The target is subunit D of tungsten formylmethanofuran dehydrogenase (FwdD-1) from Archaeoglobales.

Target sequence: MMMRFSKFLKVEADIVVARHALVMDETKSKAEPVIFLHPEFAKRSGVKEGDVVEVEANGRTVKLRAKLSENAPENGGIMPNGIFASYLTGFDGFKRFKANIEVAEGEPTSFEEILEKIKG

Starting minibinder sequence: NRLLRYLSFREMGNLARLVREMRDEGVSRAEIGEVVKKLIEEIVRGYSEAARELVKSMSSEEVLQDVEEFAN

Backbone model:
């Protein structure tokens, strides 16, 4: 049995940025580095609930903890409206974007790390 | 509001939400201003020279005040 490898499968996803209320029973704070994937998308992409995933959009990358939600787009996921989603979209307030997702090792990007990424 | 000269209501609204998020996470006002100024510099990187020069000339506190004014 093979351990999961961070660069084994890279899959394009449709990401919707949603208010906390749409994902609230899965997160404890708006600043959590999480993404809620549709279960069928996760299955096709080799992502299990609790995995850390690298999410890349617009030349920017963050690591998020994957959770599952039936409310997500069938071909992707939902991110809470917050700093992690805004970082990936370029801070213009877009509510939908495309991203590349890949299972990764290590820990999700912390709130402090994202602030440091923004500050440069 | 100086920032509204060059930033849309959508961009300003998003900045206001991020300010609230950082405040709720306990980030100091000084750091919030620094972060927000960097965010705005990134937004205007491809805008007019006038927009980039305005943002460069504003202190972090001035930037934060303009974002907060929009939010109120």
């Amino acid at each position: 049995m093979m351990m999961r490898f961070s660069k084994f499968l890279k899959v394009e996803a449709d990401i919707v940025v949603a208010r906390h209320a749409l994902v609230m029973d899965e997160t404890k704070s708006k600043a959590e580095p999480v993404i809620f994937l549709h279960p069928e998308f996760a299955k096709r992409s080799g992502v299990k609930e609790g995995d850390v995933v690298e999410v890349e959009a617009n030349g920017r990358t963050v690591k998020l903890r994957a959770k599952l939600s039936e409310n997500a787009p069938e071909n992707g996921g939902i991110m809470p409206n917050g700093i992690f989603a805004s970082y990936l979209t370029g801070f213009d307030g877009f509510k939908r974007f495309k991203a590349n997702i890949e299972v990764a090792e290590g820990e999700p990007t912390s709130f402090e790390e994202i602030l440091e990424k923004i500050k440069g | 509001n100086r920032l509204l000269r060059y930033l849309s209501f959508r961009e300003m609204g998003n900045l206001a939400r991020l300010v609230r998020e950082m405040r709720d996470e306990g980030v100091s006002r000084a750091e919030i201003g620094e972060v927000v100024k960097k965010l705005i510099e990134e937004i205007v990187r491809g805008y007019s020279e006038a927009a980039r020069e305005l943002v460069k000339s504003m202190s972090s506190e001035e930037v934060l005040q303009d974002v907060e004014e929009f939010a109120n």

Nothing here comes from measurement; every structure and every effect on binding is a computed prediction.

Q: Good or bad for predicted binding: changing the starting binder's leucine 18 to tyrosine and glutamate 42 to phenylalanine?

A: Very bad, so the starting sequence remains the working design. Binder Leu18, in helix 2, rests against target Gly82, Ile83 and Ser86, while binder Glu42, in helix 3, forms a salt bridge with target Arg60 and touches target Phe91. The variant cannot be placed reliably on the target, so its contacts are unknown. Aromatic bulk may be the trouble, but this pair cannot show which mutation is responsible.

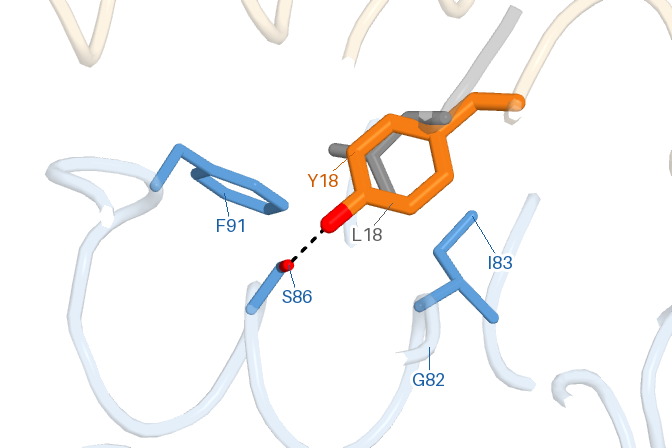
Leucine 18 to tyrosine, with the old side chain in gray, the new one in orange, and target Gly82, Ile83, Ser86 and Phe91 in blue. These views use one predicted model apiece and draw its polar contacts as dashes; the discussion ignores those that don't recur across predictions.

Q: With glutamate 42 to asparagine, is modelled binding tightened or loosened?

A: Seemingly neither, and glutamate stays. The shorter, uncharged asparagine gives up the salt bridge to target Arg60 and the packing against Phe91, and only grazes target Ile118. Binder Arg10 also loses touch with target Phe94. The salt bridge appears dispensable, perhaps because water competes well for such charges.

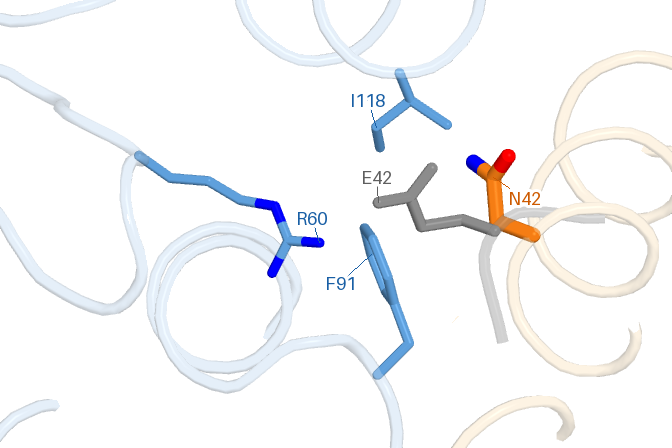
Glutamate 42 to asparagine, with target Arg60, Phe91 and Ile118.

Q: Could you say whether glutamate 25 to methionine, together with isoleucine 40 to alanine, is favourable for modelled binding?

A: Yes, it is predicted to be favourable, and both mutations enter the working design. In helix 2, binder Met25 forgoes glutamate's hydrogen bond to target Ser29 but still lies against target Ala31 and Phe111, nonpolar neighbours that plausibly prefer methionine to a charge. Binder position 40, in helix 3, has no lasting target contact before or after, and binder Arg45 comes near the similarly charged target Arg60. Neither mutation is tested alone, so the gain belongs to the pair.

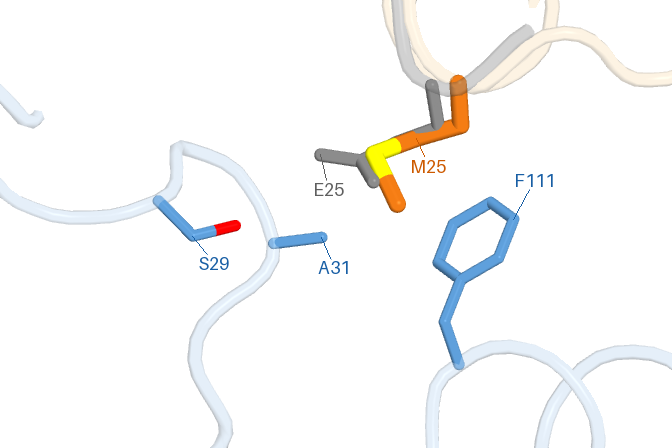
Glutamate 25 to methionine, with target Ser29, Ala31 and Phe111.

Q: Would the arginine 10 to glycine variant be expected to bind less well than the working design?

A: Yes, weaker binding is predicted, and arginine is kept. Binder Arg10, in helix 2, leans on target Gly93, whereas glycine has no side chain to reach it. Binder Glu11 also leaves target Asp92, and binder Asn14 loses its hydrogen bonds to target Ser86 and the Phe91 backbone, although binder Glu21 gains one to the backbone of target Ala31. Glycine's flexibility may unsettle this stretch of helix.

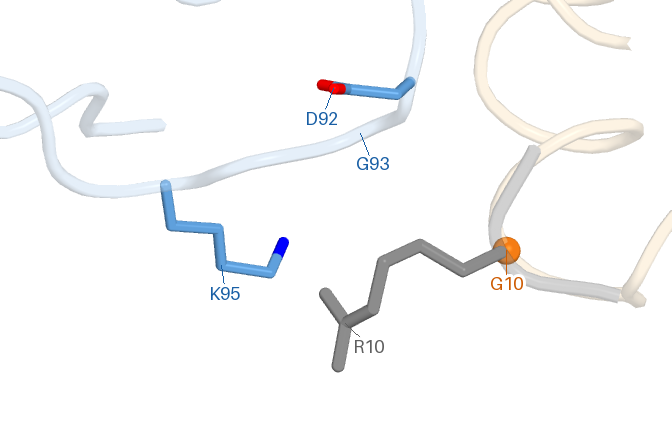
Arginine 10 to glycine, with target Asp92, Gly93 and Lys95.

Q: Is the effect of methionine 22 to isoleucine on predicted affinity enhancing, neutral or detrimental?

A: Detrimental, so methionine stays. Binder Met22, in helix 2, touches target Leu115, and isoleucine reaches target Phe111 as well. However, binder Asn14 loses its hydrogen bond to target Ser86 and its contact with Gly93, and binder Arg17 parts from target Asn81. Isoleucine branches close to the backbone and may shift how the helix sits, trading a local contact for others farther along.

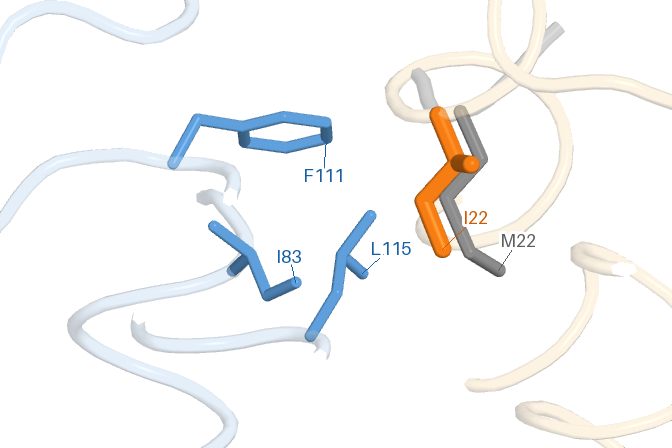
Methionine 22 to isoleucine, with target Ile83, Phe111 and Leu115.

Q: Relative to the working design, would arginine 17 to aspartate be expected to raise or lower binding?

A: Raise it, most likely, and the mutation is carried forward. Binder Arg17, in helix 2, lies against target Asn81, which aspartate only brushes. Binder Val27 loses contact with target Leu115, and binder Arg45 no longer sits near target Arg60. Packing does not explain the gain. Reduced repulsion might, since a negative charge replaces a positive one in the vicinity of target Arg19.

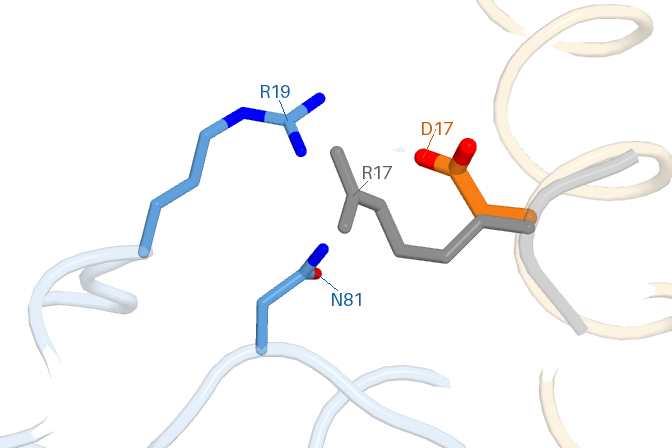
Arginine 17 to aspartate, with target Arg19 and Asn81.

Q: Good or bad for predicted binding: leucine 39 to methionine?

A: Good, by a large margin, and Met39 joins the working design. From helix 3, leucine contacts target Phe91 and Ile118; methionine keeps these and extends to target Ile83. Binder Val27 also regains target Leu115, and binder Glu42 settles against target Arg60. The longer, unbranched side chain probably follows the shape of this hydrophobic patch more closely.

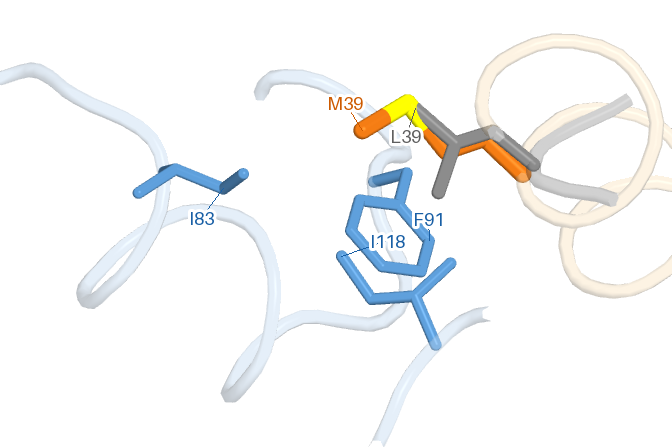
Leucine 39 to methionine, with target Ile83, Phe91 and Ile118.

Q: With arginine 10 to tyrosine and valine 27 to methionine, is modelled binding tightened or loosened?

A: Loosened greatly, by the look of it, and neither is adopted. Binder Tyr10 still touches target Gly93 and adds a hydrogen bond to its backbone, but exchanges target Phe94 for Lys95. In the loop between helices 2 and 3, binder Met27 meets target Phe111 and Leu115, as valine does. Yet binder Met22 loses target Leu115, binder Met25 loses target Ala31, and binder Glu31 moves away from target Glu116. The larger loop residue may displace its neighbours, though either mutation could be responsible.

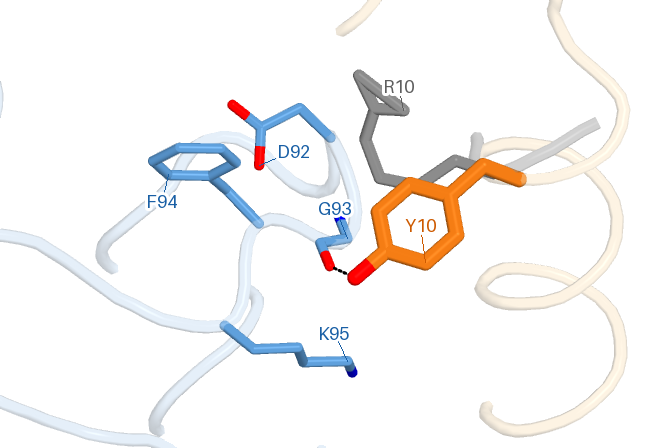
Arginine 10 to tyrosine, with target Asp92, Gly93, Phe94 and Lys95.

Q: Could you say whether leucine 18 to asparagine is a favourable change for computed binding?

A: It is predicted to be neutral, neither favourable nor harmful, so leucine remains. Asparagine replaces leucine's packing against target Gly82, Ile83 and Ser86 with a hydrogen bond to Ser86, and binder Glu21 picks up target Phe111. A polar side chain of similar size seems able to make up for the lost packing.

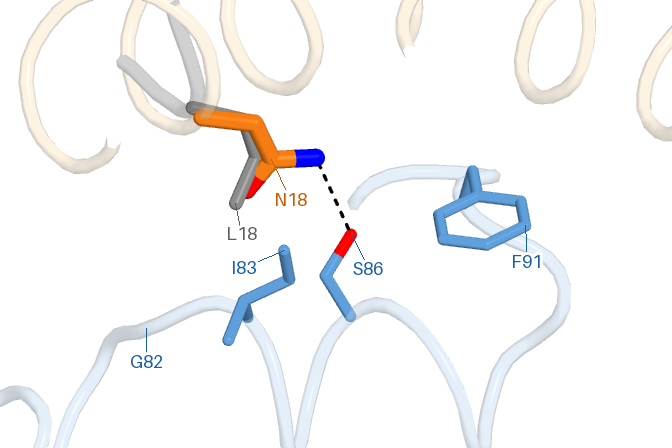
Leucine 18 to asparagine, with target Gly82, Ile83, Ser86 and Phe91.

Q: Would the leucine 18 to phenylalanine variant be expected to bind less well than the working design?

A: Yes, much weaker binding is predicted, and the variant is set aside. The ring keeps target Ile83 and Ser86, leaves Gly82, and reaches Phe91 and Ile118. Binder Met39 already covers those last residues, so the ring may crowd a filled space. That reading also fits the earlier variant carrying tyrosine here: touching more of the target need not mean fitting it better.

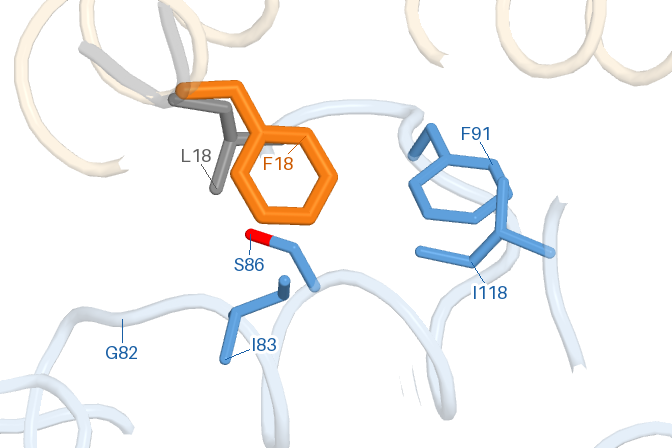
Leucine 18 to phenylalanine, with target Gly82, Ile83, Ser86, Phe91 and Ile118.

Q: How would you classify glutamate 34 to aspartate for computed affinity: enhancing, neutral or detrimental?

A: Neutral, and the working design is unchanged. Binder Glu34, in helix 3, lies alongside target Lys119. Aspartate keeps the charge but is a carbon shorter and makes no persistent contact, which suggests that this packing contributes little.

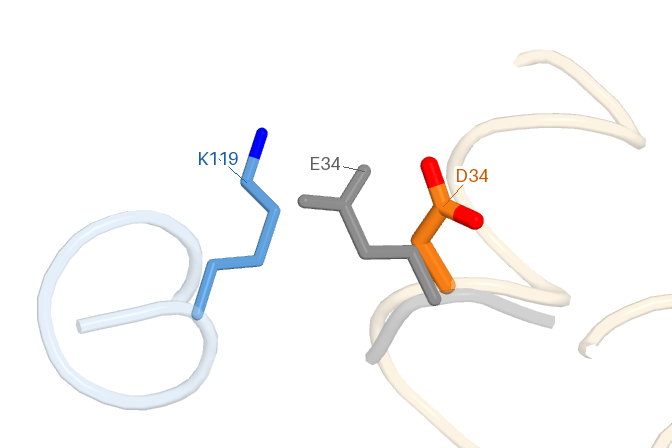
Glutamate 34 to aspartate, with target Lys119.

Q: Relative to the working design, would valine 36 to serine plus glutamate 41 to glutamine be expected to raise or lower binding?

A: Neither; predicted binding is about the same, and the pair is not kept. Both positions lie in helix 3 and make no regular contact with the target in either form. Elsewhere, binder Glu21 gains target Phe111, while binder Met39 loses target Ile83 and Ile118. The contacts do not explain why that loss costs so little.

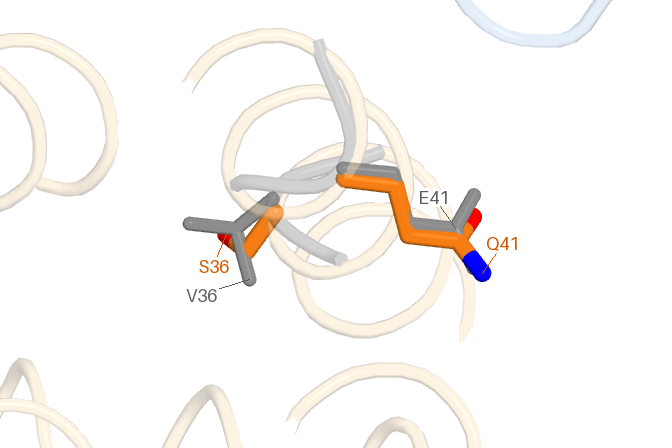
Valine 36 to serine and glutamate 41 to glutamine, with no target residue near enough to draw.

Q: Good or bad for predicted binding: glutamate 31 to aspartate?

A: Neither good nor bad, so glutamate stays. Binder Glu31, in helix 3, forms a salt bridge with target Lys119 but also sits near the negative target Glu116. Aspartate withdraws from Glu116 and only skims Lys119, so the lost attraction and the relieved repulsion may cancel.

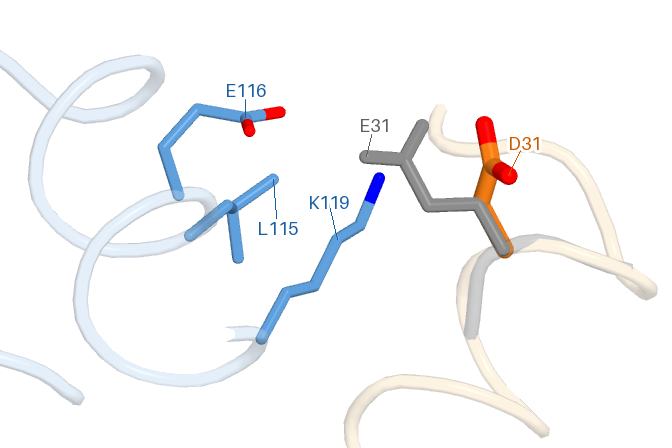
Glutamate 31 to aspartate, with target Leu115, Glu116 and Lys119.

Q: With glycine 13 to alanine and glycine 46 to asparagine, is modelled binding tightened or loosened?

A: Seemingly neither, and both glycines remain. Binder position 13, in helix 2, and position 46, in a loop, have no consistent contact with the target before or after. Alanine generally steadies a helix better than glycine does, but no benefit shows in this pair.

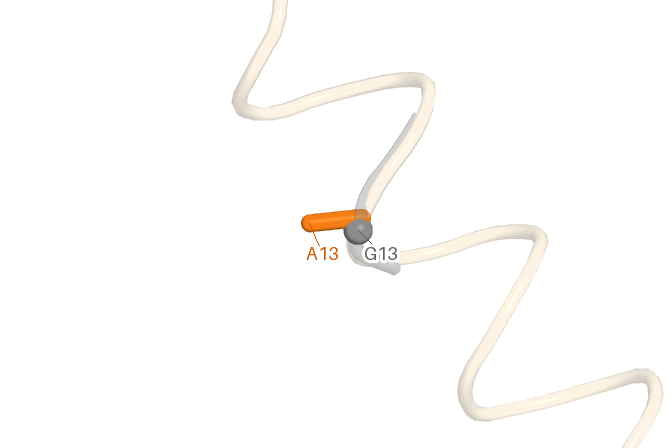
Glycine 13 to alanine, with no target residue near enough to draw.

Q: Could you say whether glutamate 42 to leucine, together with isoleucine 43 to phenylalanine, is favourable for modelled binding?

A: No, it is predicted to be strongly unfavourable, and both are dropped. Binder Leu42 keeps target Phe91 but loses Gly90 and Arg60, salt bridge included. Next to it in helix 3, binder Phe43 retains isoleucine's contact with target Phe91 and adds target Asp92, which binder Glu11 no longer touches. Since asparagine at 42 sheds the salt bridge harmlessly in an earlier design, crowding by the ring is a plausible cause, but neither mutation is isolated.

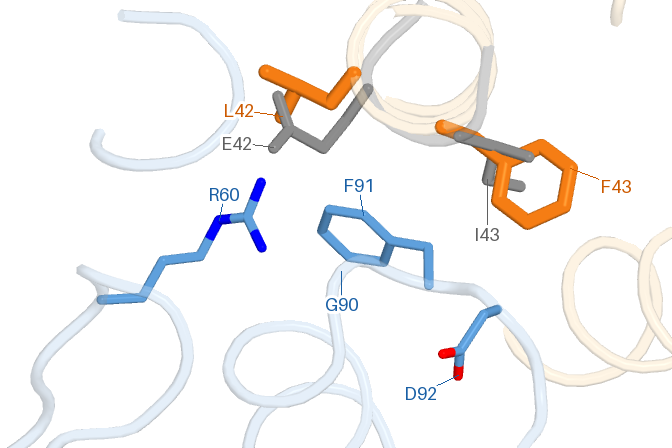
Glutamate 42 to leucine and isoleucine 43 to phenylalanine, with target Arg60, Gly90, Phe91 and Asp92.

Q: Would the leucine 18 to aspartate variant be expected to bind less well than the working design?

A: No, comparable binding is predicted, and leucine is retained. Like asparagine, aspartate trades the packing against target Gly82, Ile83 and Ser86 for a hydrogen bond to Ser86. Binder Glu21 gains target Phe111, and binder Arg20 approaches the likewise positive target Arg19. Even a charge is tolerated here, suggesting that size matters more than polarity.

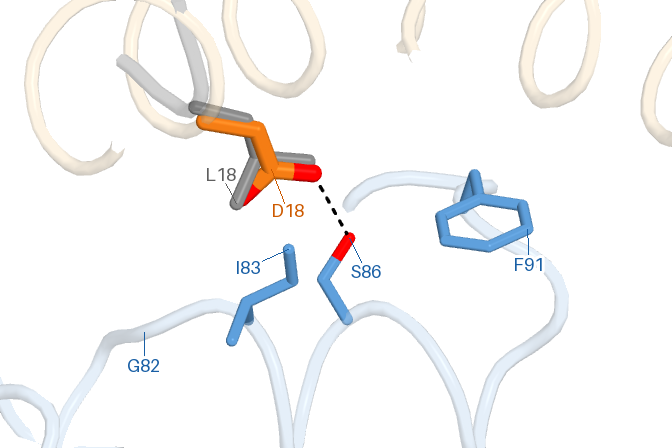
Leucine 18 to aspartate, with target Gly82, Ile83, Ser86 and Phe91.

Q: Is the effect of glutamate 21 to aspartate on predicted affinity enhancing, neutral or detrimental?

A: Neutral, so glutamate stays. Binder Glu21, in helix 2, rests on target Gly82 and Ile83 and hydrogen-bonds to the Ile83 backbone. The shorter aspartate instead lies against target Lys30 and forms a salt bridge with it, apparently an even exchange.

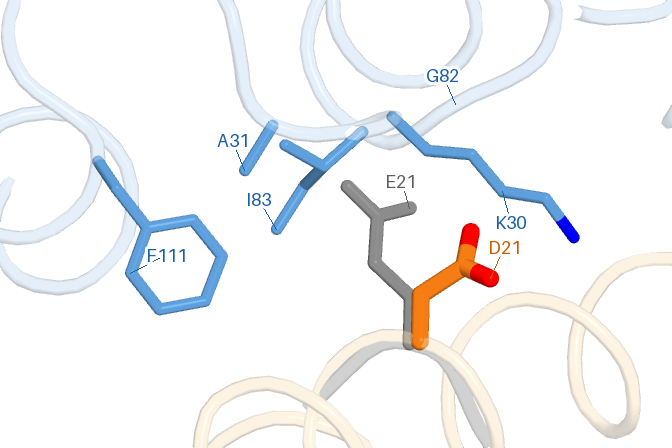
Glutamate 21 to aspartate, with target Lys30, Ala31, Gly82, Ile83 and Phe111.

The best design overall carries glutamate 25 to methionine, isoleucine 40 to alanine, arginine 17 to aspartate and leucine 39 to methionine. It is predicted to bind far better than the start, and its interface is modelled with confidence.

Final sequence: NRLLRYLSFREMGNLADLVREMRDMGVSRAEIGEVVKKMAEEIVRGYSEAARELVKSMSSEEVLQDVEEFAN

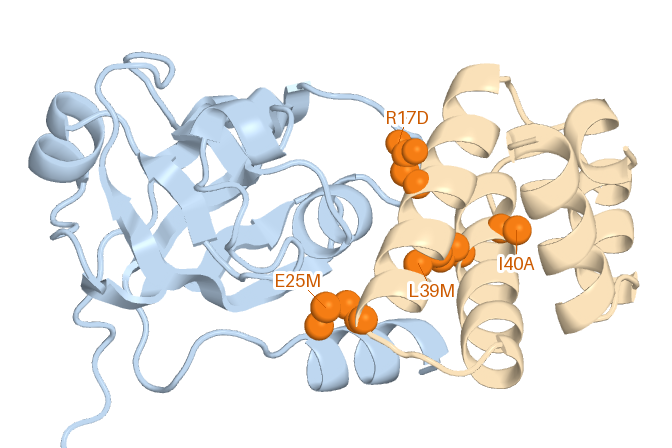
The whole final complex, with the target in pale blue, the binder in pale orange, and the side chains that differ from the start as orange spheres.

The predictions favour a binder whose helices 2 and 3 cover the target's hydrophobic surface with nonpolar, nonaromatic side chains. Methionine at binder position 39, against target Ile83, Phe91 and Ile118, brings the largest gain, and Val35 and Ile43 flank it on the binder. Binder Met22, Met25 and Val27 cover target Ala31, Phe111 and Leu115, although Met25 is supported only in combination with Ala40.

Among the binder's polar positions, the predictions favour aspartate over arginine at 17 and keeping Arg10 against target Gly93 and Phe94. Binder Asn14 is never mutated, but its hydrogen bonds to target Ser86 and the Phe91 backbone look worth preserving. The binder's glutamates at 21, 31 and 34 each accept aspartate, and the one at 42 accepts asparagine in the starting design. Position 18 suits a side chain about the size of leucine, whether nonpolar or able to hydrogen-bond to target Ser86.

The predictions argue against an aromatic ring at binder position 18, glycine at 10 and isoleucine at 22. They also disfavour Tyr10 with Met27, and Leu42 with Phe43, both pairs that add bulk where neighbouring binder residues already meet the target.